A nanobody on the helical face of a PRD domain-containing protein

A tyrosine stands out on the surface studied here: it sits on a helix of the target, and three side chains from one long binder loop gather around it. The target is a PRD domain-containing protein from Paenibacillus, and the binder is a nanobody, a single antibody domain. The structures and the binding effects described here are all computed; none is measured.

Target: MLSKRIELMYASQQMDSQTYEQLPSLLEDIEQKLGVKLEDDNAGAFVTHLIKAIQRTKEGRAIVEDPTVIELTKEKRKLFDWGMDCLRPYTSDPQTIEGEVVYLVAYFEMILGEEFTC

Starting binder: QVQLQESGGGLVQAGGSLRLSCAVSGSGFRIGIVGWYRQAPGKQREFVASIFSDGRTKYRDSVKGRFTISRDNAKNTVYLQMNSLKPEDTAVYYCNALTEDTRDPGTTRYYWGQGTQVTVSS

In silico complex, binder last:
């Protein structure tokens, strides 16, 4: 259950109360964009990663990634924009989160379960 | 922690075939995606093919029908069978892998190999 995963992460202090309160709306938005119901078996690792990515972003320590990987990821424009939307509220400088978005896009592709091209 | 080793490159005549291998070694990780990319001199690195942990495959349009990506889980190795090669396929071919740390869920990283040269002569 995603809800059990989220409660355990909150109880173990892996997210702050603001993130905990905002997460259900964020996940619902992602479900609408992907057209897929998020459950623990298809999205558990993604939700764990997203929570940690939000916390890193809020703390100014977003993952820095190889520029080549970032540019390759941007070719998947729709997915890249969706990943940016997830994290943009948590930073004043969107360029600093592009490395994080690389990993969100990878998870979106794994969740979609089919050939997806931008 | 994770290491990728490409092999199988070389010089081949147009119309020929090559099979590239990407051996993934290390411990403490789960592989989500393995992909092949290529870079010709003076050009940006570009996507060629990928295989997901659930067996789905994706291909660049220009290689569909000529290239086949596959994997052997027992050997932790991913293959790129390249048939009907053209001079335009000449490049250094890189594999990469998206991995997740099995002891720290949600910790994922891309790893790259060092590349293998493929040269297709006309």
């Amino acid at each position: 259950m995603l809800s059990k995963r989220i409660e355990l992460m909150y109880a173990s202090q892996q997210m702050d109360s603001q993130t905990y309160e905002q997460l259900p709306s964020l996940l619902e938005d992602i479900e609408q964009k992907l057209g897929v119901k998020l459950e623990d078996d298809n999205a558990g690792a993604f939700v764990t990663h997203l929570i940690k990515a939000i916390q890193r972003t809020k703390e100014g320590r977003a993952i820095v990634e190889d520029p080549t990987v970032i540019e390759l990821t941007k070719e998947k424009r729709k997915l890249f924009d969706w990943g940016m939307d997830c994290l943009r509220p948590y930073t004043s400088d969107p360029q600093t989160i592009e490395g994080e978005v690389v990993y969100l896009v990878a998870y979106f592709e794994m969740i979609l379960g089919e050939e997806f091209t931008c | 922690q994770v290491q990728l080793q490409e092999s199988g490159g070389g010089l081949v005549q147009a119309g020929g075939s090559l099979r590239l291998s990407c051996a993934v070694s290390g411990s403490g990780f789960r592989i989500g995606i393995v992909g092949w990319y290529r870079q010709a001199p003076g050009k940006q690195r570009e996507f060629v093919a990928s295989i997901f942990s659930d067996g789905r495959t994706k291909y660049r349009d220009s290689v569909k029908g000529r290239f086949t990506i596959s994997r052997d889980n027992a050997k932790n190795t991913v293959y790129l069978q390249m048939n009907s090669l053209k001079p335009e396929d000449t490049a250094v071919y890189y594999c990469n892998a998206l991995t997740e740390d099995t002891r720290d869920p949600g910790t994922t990283r891309y790893y790259w190999g060092q590349g293998t040269q493929v040269t297709v002569s006309s």

Residues are numbered sequentially along each chain, not by an antibody scheme. The tyrosine is the target's Tyr103. In the starting model, the binder's Leu98, Thr108 and Tyr110, all in CDR3, pack against it. Nearby, CDR3 also meets the target's Lys52 through a salt bridge from Asp104, and its His49 through a backbone hydrogen bond from Gly106. CDR2 covers a different patch, where Phe52, Arg56 and Lys58 meet the target's Glu109, Met110 and the loop from Gly113 to Glu115. Each mutant below is built on the template, meaning the best design so far, and replaces it only if predicted to bind better.

The first mutant carries G32Q in CDR1 and T108L in CDR3. Gly32 only grazes the target's Met110, while Thr108 packs on Tyr103 and Tyr107. It is through G32Q and T108L that the binder is modified, and its predicted affinity for the target rises by a large margin, so this mutant becomes the template. Gln32 now packs on Met110, and Leu108 keeps both tyrosines. Gly106 adds a backbone hydrogen bond to Tyr107, though Ile33 and Leu98 give up some contacts. A likely reason is that leucine offers the two aromatic rings a larger nonpolar surface than threonine does.

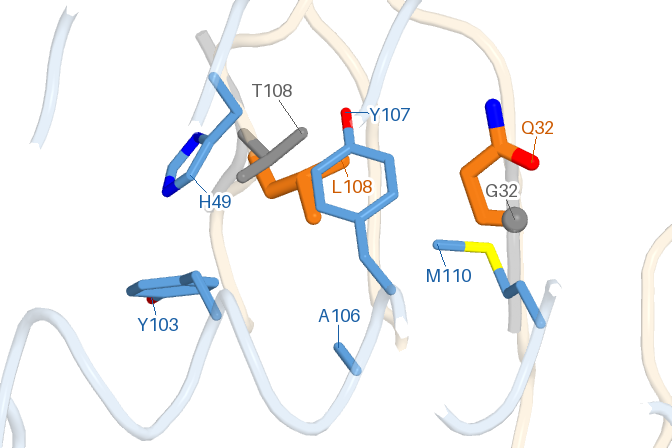
Close-up of T108L and G32Q near the target's His49, Tyr103, Ala106, Tyr107 and Met110, with the old side chains gray, the new ones orange and the target's residues blue. Here and below, any dashes link polar atoms that lie close in one sampled model; the text goes by what most predictions agree on, which may be fewer bonds.

The next mutant combines D54Q in CDR2 with L108N in CDR3. Asp54 has no lasting contact with the target; Leu108 packs on Tyr103 and Tyr107. One would expect the D54Q and L108N variant, compared with the template, to bind the target much more weakly, and the template stays. Gln54 still touches nothing. Asn108 keeps the tyrosines and gains hydrogen bonds to His49 and Tyr107, but Gly106 loses its bond to Tyr107. Perhaps a polar amide is a poor trade for leucine between aromatic rings.

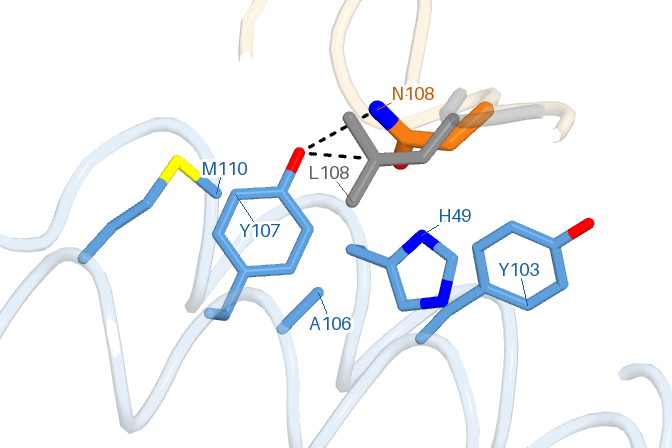
Close-up of L108N with the target's His49, Tyr103, Ala106, Tyr107 and Met110.

Now take D104E and G106K, both in CDR3. Asp104 forms the salt bridge with the target's Lys52, and Gly106 makes backbone hydrogen bonds to His49 and Tyr107. The predicted affinity of the D104E and G106K variant decreases greatly, and the template is kept. Glu104 finds no stable partner, although it keeps the negative charge, and Lys106 packs on Thr48 without those backbone bonds. In CDR2, Arg56 also loses its hydrogen bonds to the target's backbone. The lost polar contacts probably matter, but the two edits cannot be separated.

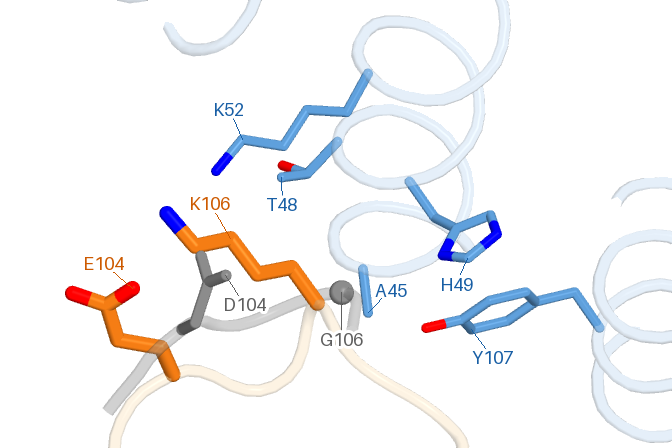
Close-up of G106K and D104E with the target's Ala45, Thr48, His49, Lys52 and Tyr107.

A further mutant has F52Q in CDR2, with E100D and Y110F in CDR3. Phe52 packs on the target's Glu109 and Met110, and Glu100 lightly touches Ala45 and Tyr107. Tyr110 packs on Val69, Val102 and Tyr103, and its backbone hydrogen-bonds to Tyr103. The predicted outcome of F52Q, E100D and Y110F is a large loss of binding to the target, so the template does not change. The model places none of the three new side chains reliably, so contacts cannot say which edit does the harm. Swapping an aromatic ring for a polar amide at 52 may contribute.

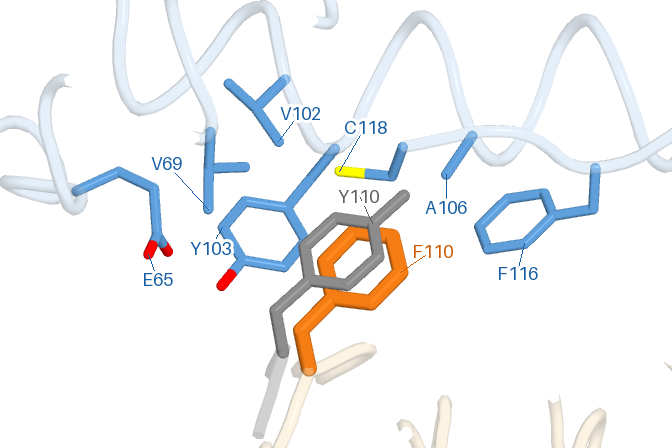
Close-up of Y110F with the target's Glu65, Val69, Val102, Tyr103, Ala106, Phe116 and Cys118.

The following mutant puts three edits into CDR3: G106E, L108K and Y110K. They replace the glycine that bonds to His49 and Tyr107, the leucine that packs on Tyr103 and Tyr107, and the tyrosine that packs on Val69, Val102 and Tyr103. My guess, from the prediction, is that G106E, L108K and Y110K together weaken binding severely; the template remains. No trustworthy placement emerges for the new residues. Two lysines where nonpolar and aromatic side chains had been would plausibly suit this greasy surface badly.

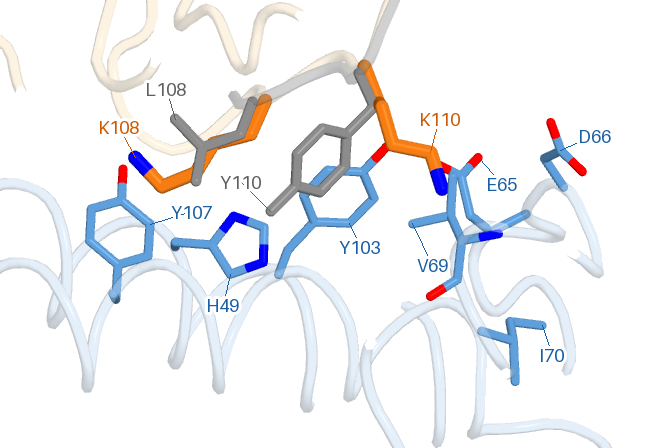
Close-up of Y110K and L108K, the variant laid onto the earlier design's pose, with the target's His49, Glu65, Asp66, Val69, Ile70, Tyr103 and Tyr107.

Next come R30S and Q32L in CDR1, with L108T in CDR3. Arg30 has no lasting target contact, Gln32 packs on Met110, and Leu108 packs on the tyrosine pair. Incorporating R30S, Q32L and L108T is predicted to reduce affinity, clearly though less drastically than the previous edits, and the template holds. Leu32 still packs on Met110. Thr108, the starting residue restored, keeps both tyrosines and hydrogen-bonds to His49, but Gly106 loses its bond to Tyr107. The smaller nonpolar surface at 108 is a possible cause.

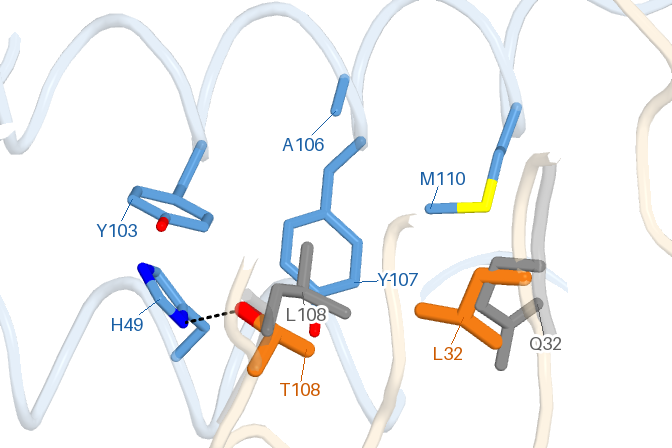
Close-up of L108T and Q32L with the target's His49, Tyr103, Ala106, Tyr107 and Met110.

Another mutant pairs K58L in CDR2 with T107I in CDR3. Lys58 forms a salt bridge with the target's Glu109, while Thr107 makes only slight contact with Lys52. It is through K58L and T107I that the binder is modified, and its predicted affinity for the target falls steeply, leaving the template as it was. Neither new side chain settles into a dependable position. Leucine cannot pair with an acid as lysine does, which may explain part of the loss.

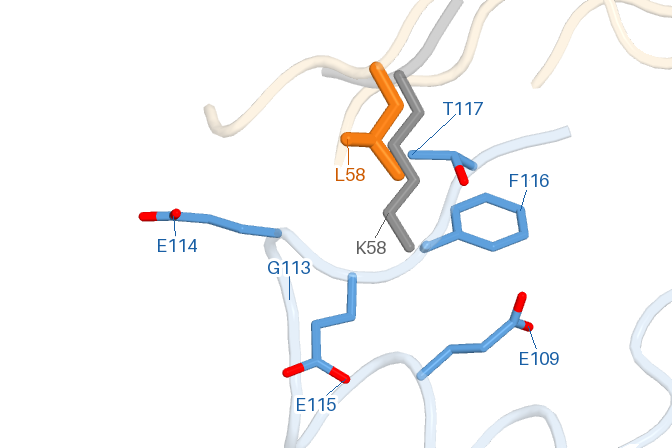
Close-up of K58L with the target's Glu109, Gly113, Glu114, Glu115, Phe116 and Thr117.

The mutant after that has I33K and V34M in CDR1, and K58S in CDR2. Ile33 scarcely reaches Met110, Val34 has no steady target contact, and Lys58 holds its salt bridge with Glu109. One would expect the I33K, V34M and K58S variant, compared with the template, to bind the target more tightly, and it becomes the new template. Lys33 forms salt bridges with Glu109 and Glu115, despite lying near the like-charged Lys76. Ser58 packs on Glu115 and hydrogen-bonds to its backbone, while Met34 still touches nothing. In the framework, Tyr37 gains a hydrogen bond to Glu115, and Phe47 packs on Glu115 and Thr117. The new positive charge facing two acids is a reasonable explanation, though the edits came together.

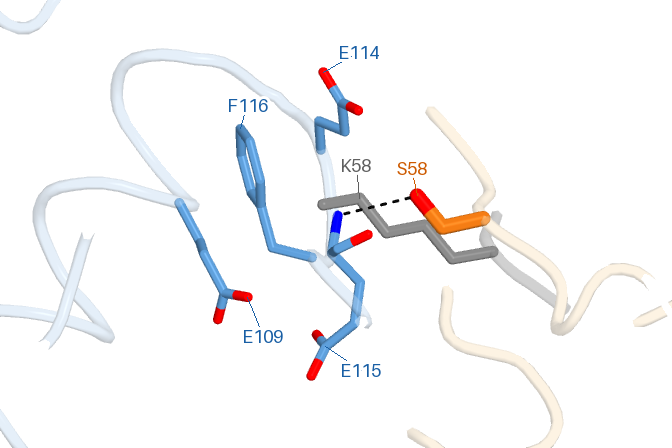
Close-up of K58S with the target's Glu109, Glu114, Glu115 and Phe116.

From this template, the next mutant carries S58V in CDR2 and G106I in CDR3. Ser58 packs on Glu115 and bonds to its backbone; Gly106 makes its backbone bonds to His49 and Tyr107. The predicted affinity of the S58V and G106I variant decreases greatly, and the template is retained. Val58 still packs on Glu115 but has no side-chain hydrogen bond to offer. Ile106 keeps the backbone bonds and adds packing on Ala45 and Thr48, yet Asp104 loses its salt bridge with Lys52. Those lost polar contacts are the likeliest explanation.

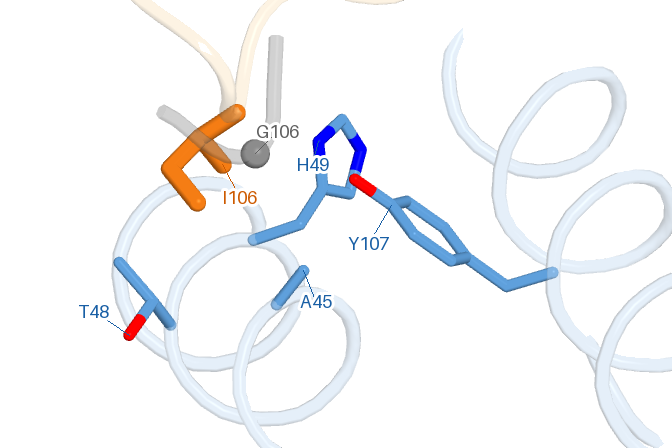
Close-up of G106I with the target's Ala45, Thr48, His49 and Tyr107.

L98V and Y110M, both in CDR3, make the next mutant. Leu98 packs on Tyr103, Ala106 and Met110, while Tyr110 covers Val69, Val102 and Tyr103 and adds its backbone bond to Tyr103. The predicted outcome of L98V and Y110M is a large loss of binding to the target, and the template stands. Val98 keeps no stable contact, and Met110 of the binder only skims the three residues that tyrosine covered. Valine is smaller than leucine, and methionine lacks an aromatic ring, so both edits probably cost packing.

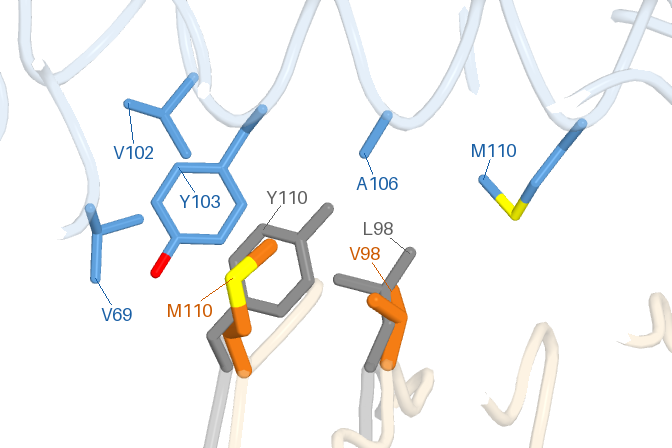
Close-up of Y110M and L98V with the target's Val69, Val102, Tyr103, Ala106 and Met110.

The next set is S50F and F52K in CDR2, with R109Q in CDR3. Ser50 packs on and hydrogen-bonds to Glu115. Phe52 packs on Glu109, Met110, Gly113 and Glu114, and Arg109 just brushes Tyr103. My guess, again from the prediction, is that S50F, F52K and R109Q together weaken binding severely, so the template is unchanged. The binder shifts on the target. Phe50 packs on Thr117, and Lys52 pairs with Glu115 and packs on it and Phe116, but Lys33 loses both its salt bridges. The new charge pair apparently does not repay what the shift costs.

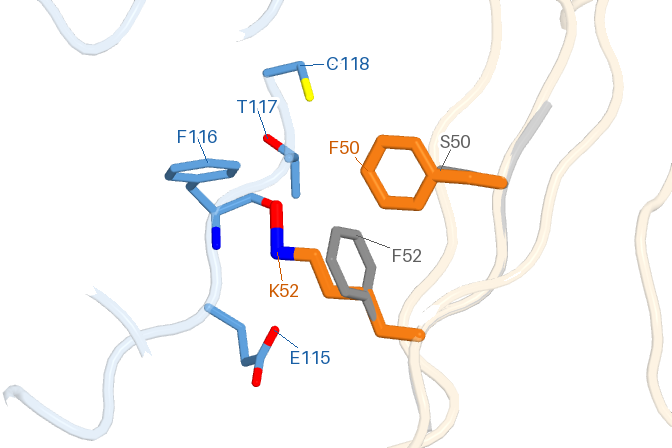
Close-up of F52K and S50F, the old binder laid onto the new pose, with the target's Glu115, Phe116, Thr117 and Cys118.

A related mutant has F52V in CDR2 and R109L in CDR3. Phe52 has the same four partners as before, and Arg109 the same faint touch on Tyr103. Incorporating F52V and R109L is predicted to reduce affinity sharply, and the template carries on. Val52 reaches nothing steadily, while Leu109 touches Tyr103 as lightly as arginine did. Gln32, Tyr37 and Ser50 also lose contacts. Valine is probably too small to replace the phenylalanine ring.

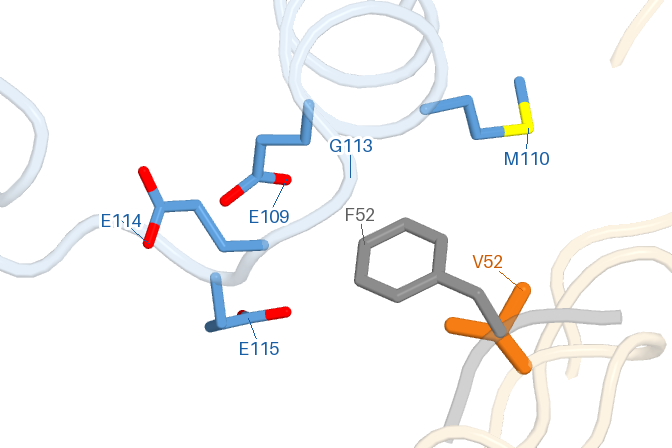
Close-up of F52V with the target's Glu109, Met110, Gly113, Glu114 and Glu115.

Two more CDR3 edits follow, T107R and R109Y. The binder's Thr107 makes slight contact with the target's Tyr107, and Arg109 still only brushes Tyr103. It is through T107R and R109Y that the binder is modified, and its predicted affinity for the target rises, making this mutant the template. Arg107 now packs on Ile63, Tyr109 touches Tyr103 no more firmly than before, and Lys33 adds packing on Glu115. The longer side chain at 107 may help by reaching a residue that threonine did not.

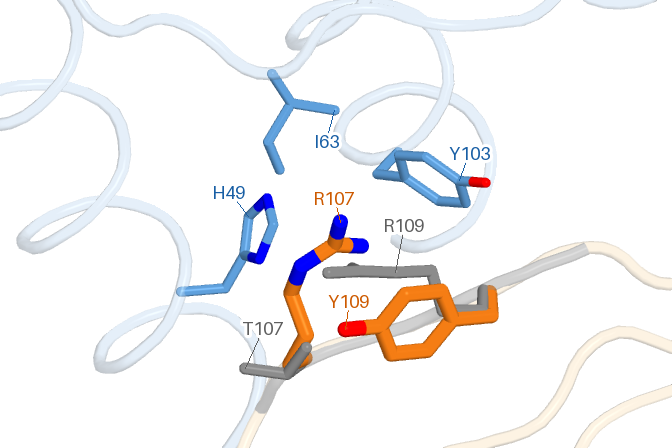
Close-up of T107R and R109Y with the target's His49, Ile63 and Tyr103.

The next mutant joins K33G in CDR1 to P105L and R107L in CDR3. Lys33 holds the salt bridges with Glu109 and Glu115, Pro105 lightly touches Thr48 and Lys52, and Arg107 packs on Ile63. One would expect the K33G, P105L and R107L variant, compared with the template, to bind the target far more weakly, and the template persists. The new side chains have no reliable modelled positions. Glycine has no charge to offer the two acids, a plausible share of the loss.

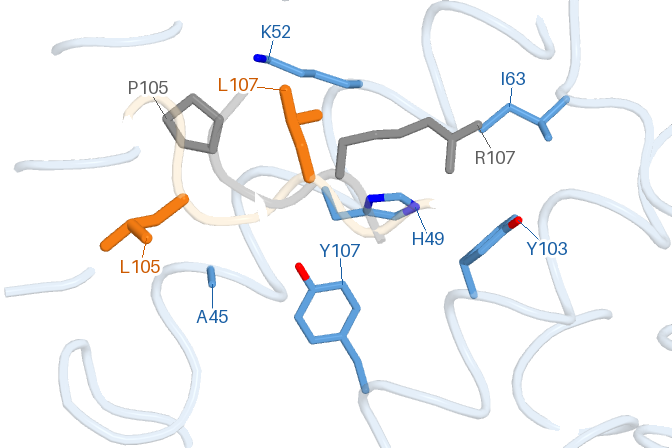
Close-up of R107L and P105L with the target's Ala45, His49, Lys52, Ile63, Tyr103 and Tyr107.

S50A in CDR2 and Y110D in CDR3 come next. Ser50 packs on Glu115, and Tyr110 keeps its place against Val69, Val102 and Tyr103. The predicted affinity of the S50A and Y110D variant decreases greatly, so the template is not replaced. Neither new residue is placed with confidence. A charged aspartate facing two valines and a tyrosine is a likely problem.

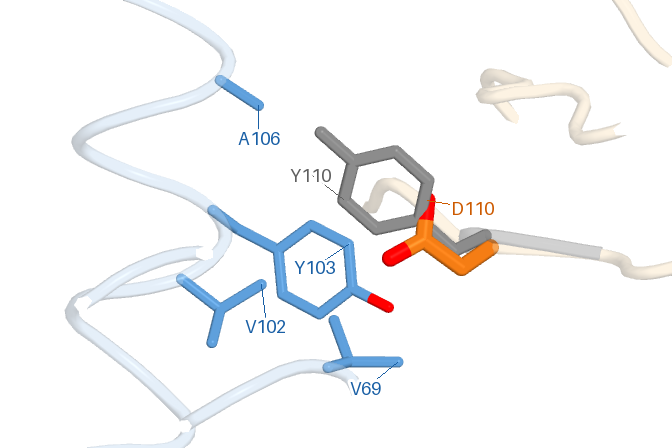
Close-up of Y110D, the variant laid onto the earlier design's pose, with the target's Val69, Val102, Tyr103 and Ala106.

Position 110 changes again in the mutant with R56Q in CDR2 and Y110V in CDR3. Arg56 hydrogen-bonds to the backbone of Leu112 and packs on Gly113; Tyr110 has the partners just described. The predicted outcome of R56Q and Y110V is a large loss of binding to the target, and the template survives. The new contacts cannot be read with any certainty. Valine is nonpolar but small and lacks a ring, which may be why it fails to stand in for tyrosine.

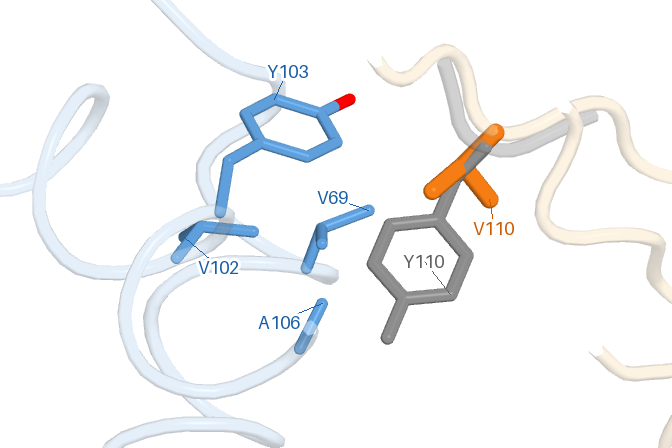
Close-up of Y110V, the variant laid onto the earlier design's pose, with the target's Val69, Val102, Tyr103 and Ala106.

The last mutant spans three loops: Q32F in CDR1, S58H in CDR2 and P105N in CDR3. Gln32 packs on Met110, Ser58 packs on Glu115 and bonds to its backbone, and Pro105 lightly touches Thr48 and Lys52. My guess, following the prediction, is that Q32F, S58H and P105N together weaken binding severely, and the template stays. Phe32 still packs on Met110. His58 bonds to the backbone of Gly113 and packs on Glu114 and Glu115, while Asn105 grazes only Lys52. Around Glu115, Lys33 and Ser50 lose packing and Tyr37 loses its hydrogen bond. That thinning may explain the result, but no single edit can be blamed.

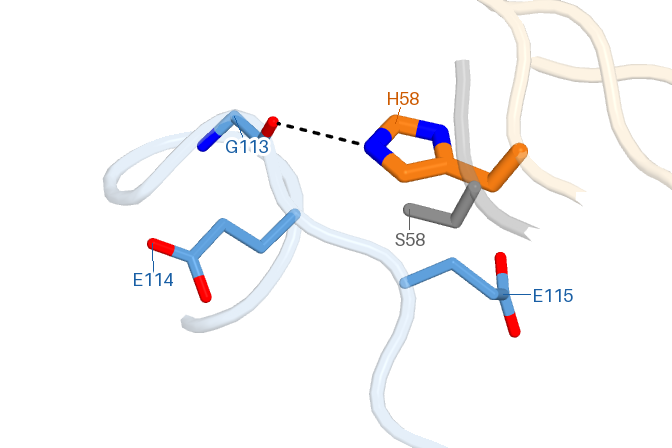
Close-up of S58H with the target's Gly113, Glu114 and Glu115.

The overall best is therefore the T107R and R109Y mutant, which also carries G32Q, I33K, V34M, K58S and T108L. It is predicted to bind far better than the starting design.

Final binder: QVQLQESGGGLVQAGGSLRLSCAVSGSGFRIQKMGWYRQAPGKQREFVASIFSDGRTSYRDSVKGRFTISRDNAKNTVYLQMNSLKPEDTAVYYCNALTEDTRDPGRLYYYWGQGTQVTVSS

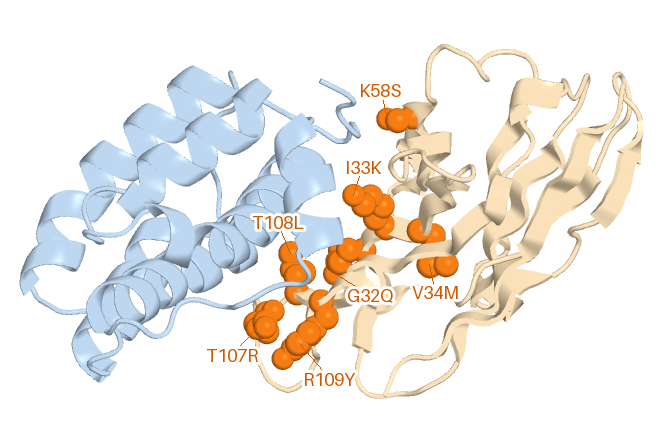
The whole final complex, with the target pale blue, the binder pale orange and the side chains that differ from the start shown as orange spheres.

What does this target want from a binder? The predictions favor a nonpolar and aromatic CDR3 core around Tyr103: leucine at 98, leucine at 108 and tyrosine at 110. Every replacement tried for Tyr110, whether phenylalanine, lysine, methionine, aspartate or valine, sits in a mutant predicted to be much worse, though always beside other edits. At 108, asparagine, lysine and threonine all appear in losing mutants too. Beside this core, the predictions favor keeping Asp104 for Lys52 and glycine at 106 for its backbone bonds to His49 and Tyr107.

Toward Glu109 and Glu115, they favor a positive charge at 33, a small polar serine at 58 and an aromatic phenylalanine at 52. Leucine, valine and histidine at 58 all come with losses, as do glutamine, lysine and valine at 52. Serine at 50 and arginine at 56 also look worth keeping, on thinner evidence. Glutamine at 32 and arginine at 107 belong to the best design, but their separate worth is untested.

What to avoid, then, is charge or small side chains at 110, polar replacements at 108, and side chains added at 106. A new contact is no guarantee either: several losing mutants gain one while giving up others. Since most edits came in groups, single changes would be the natural way to test these lessons.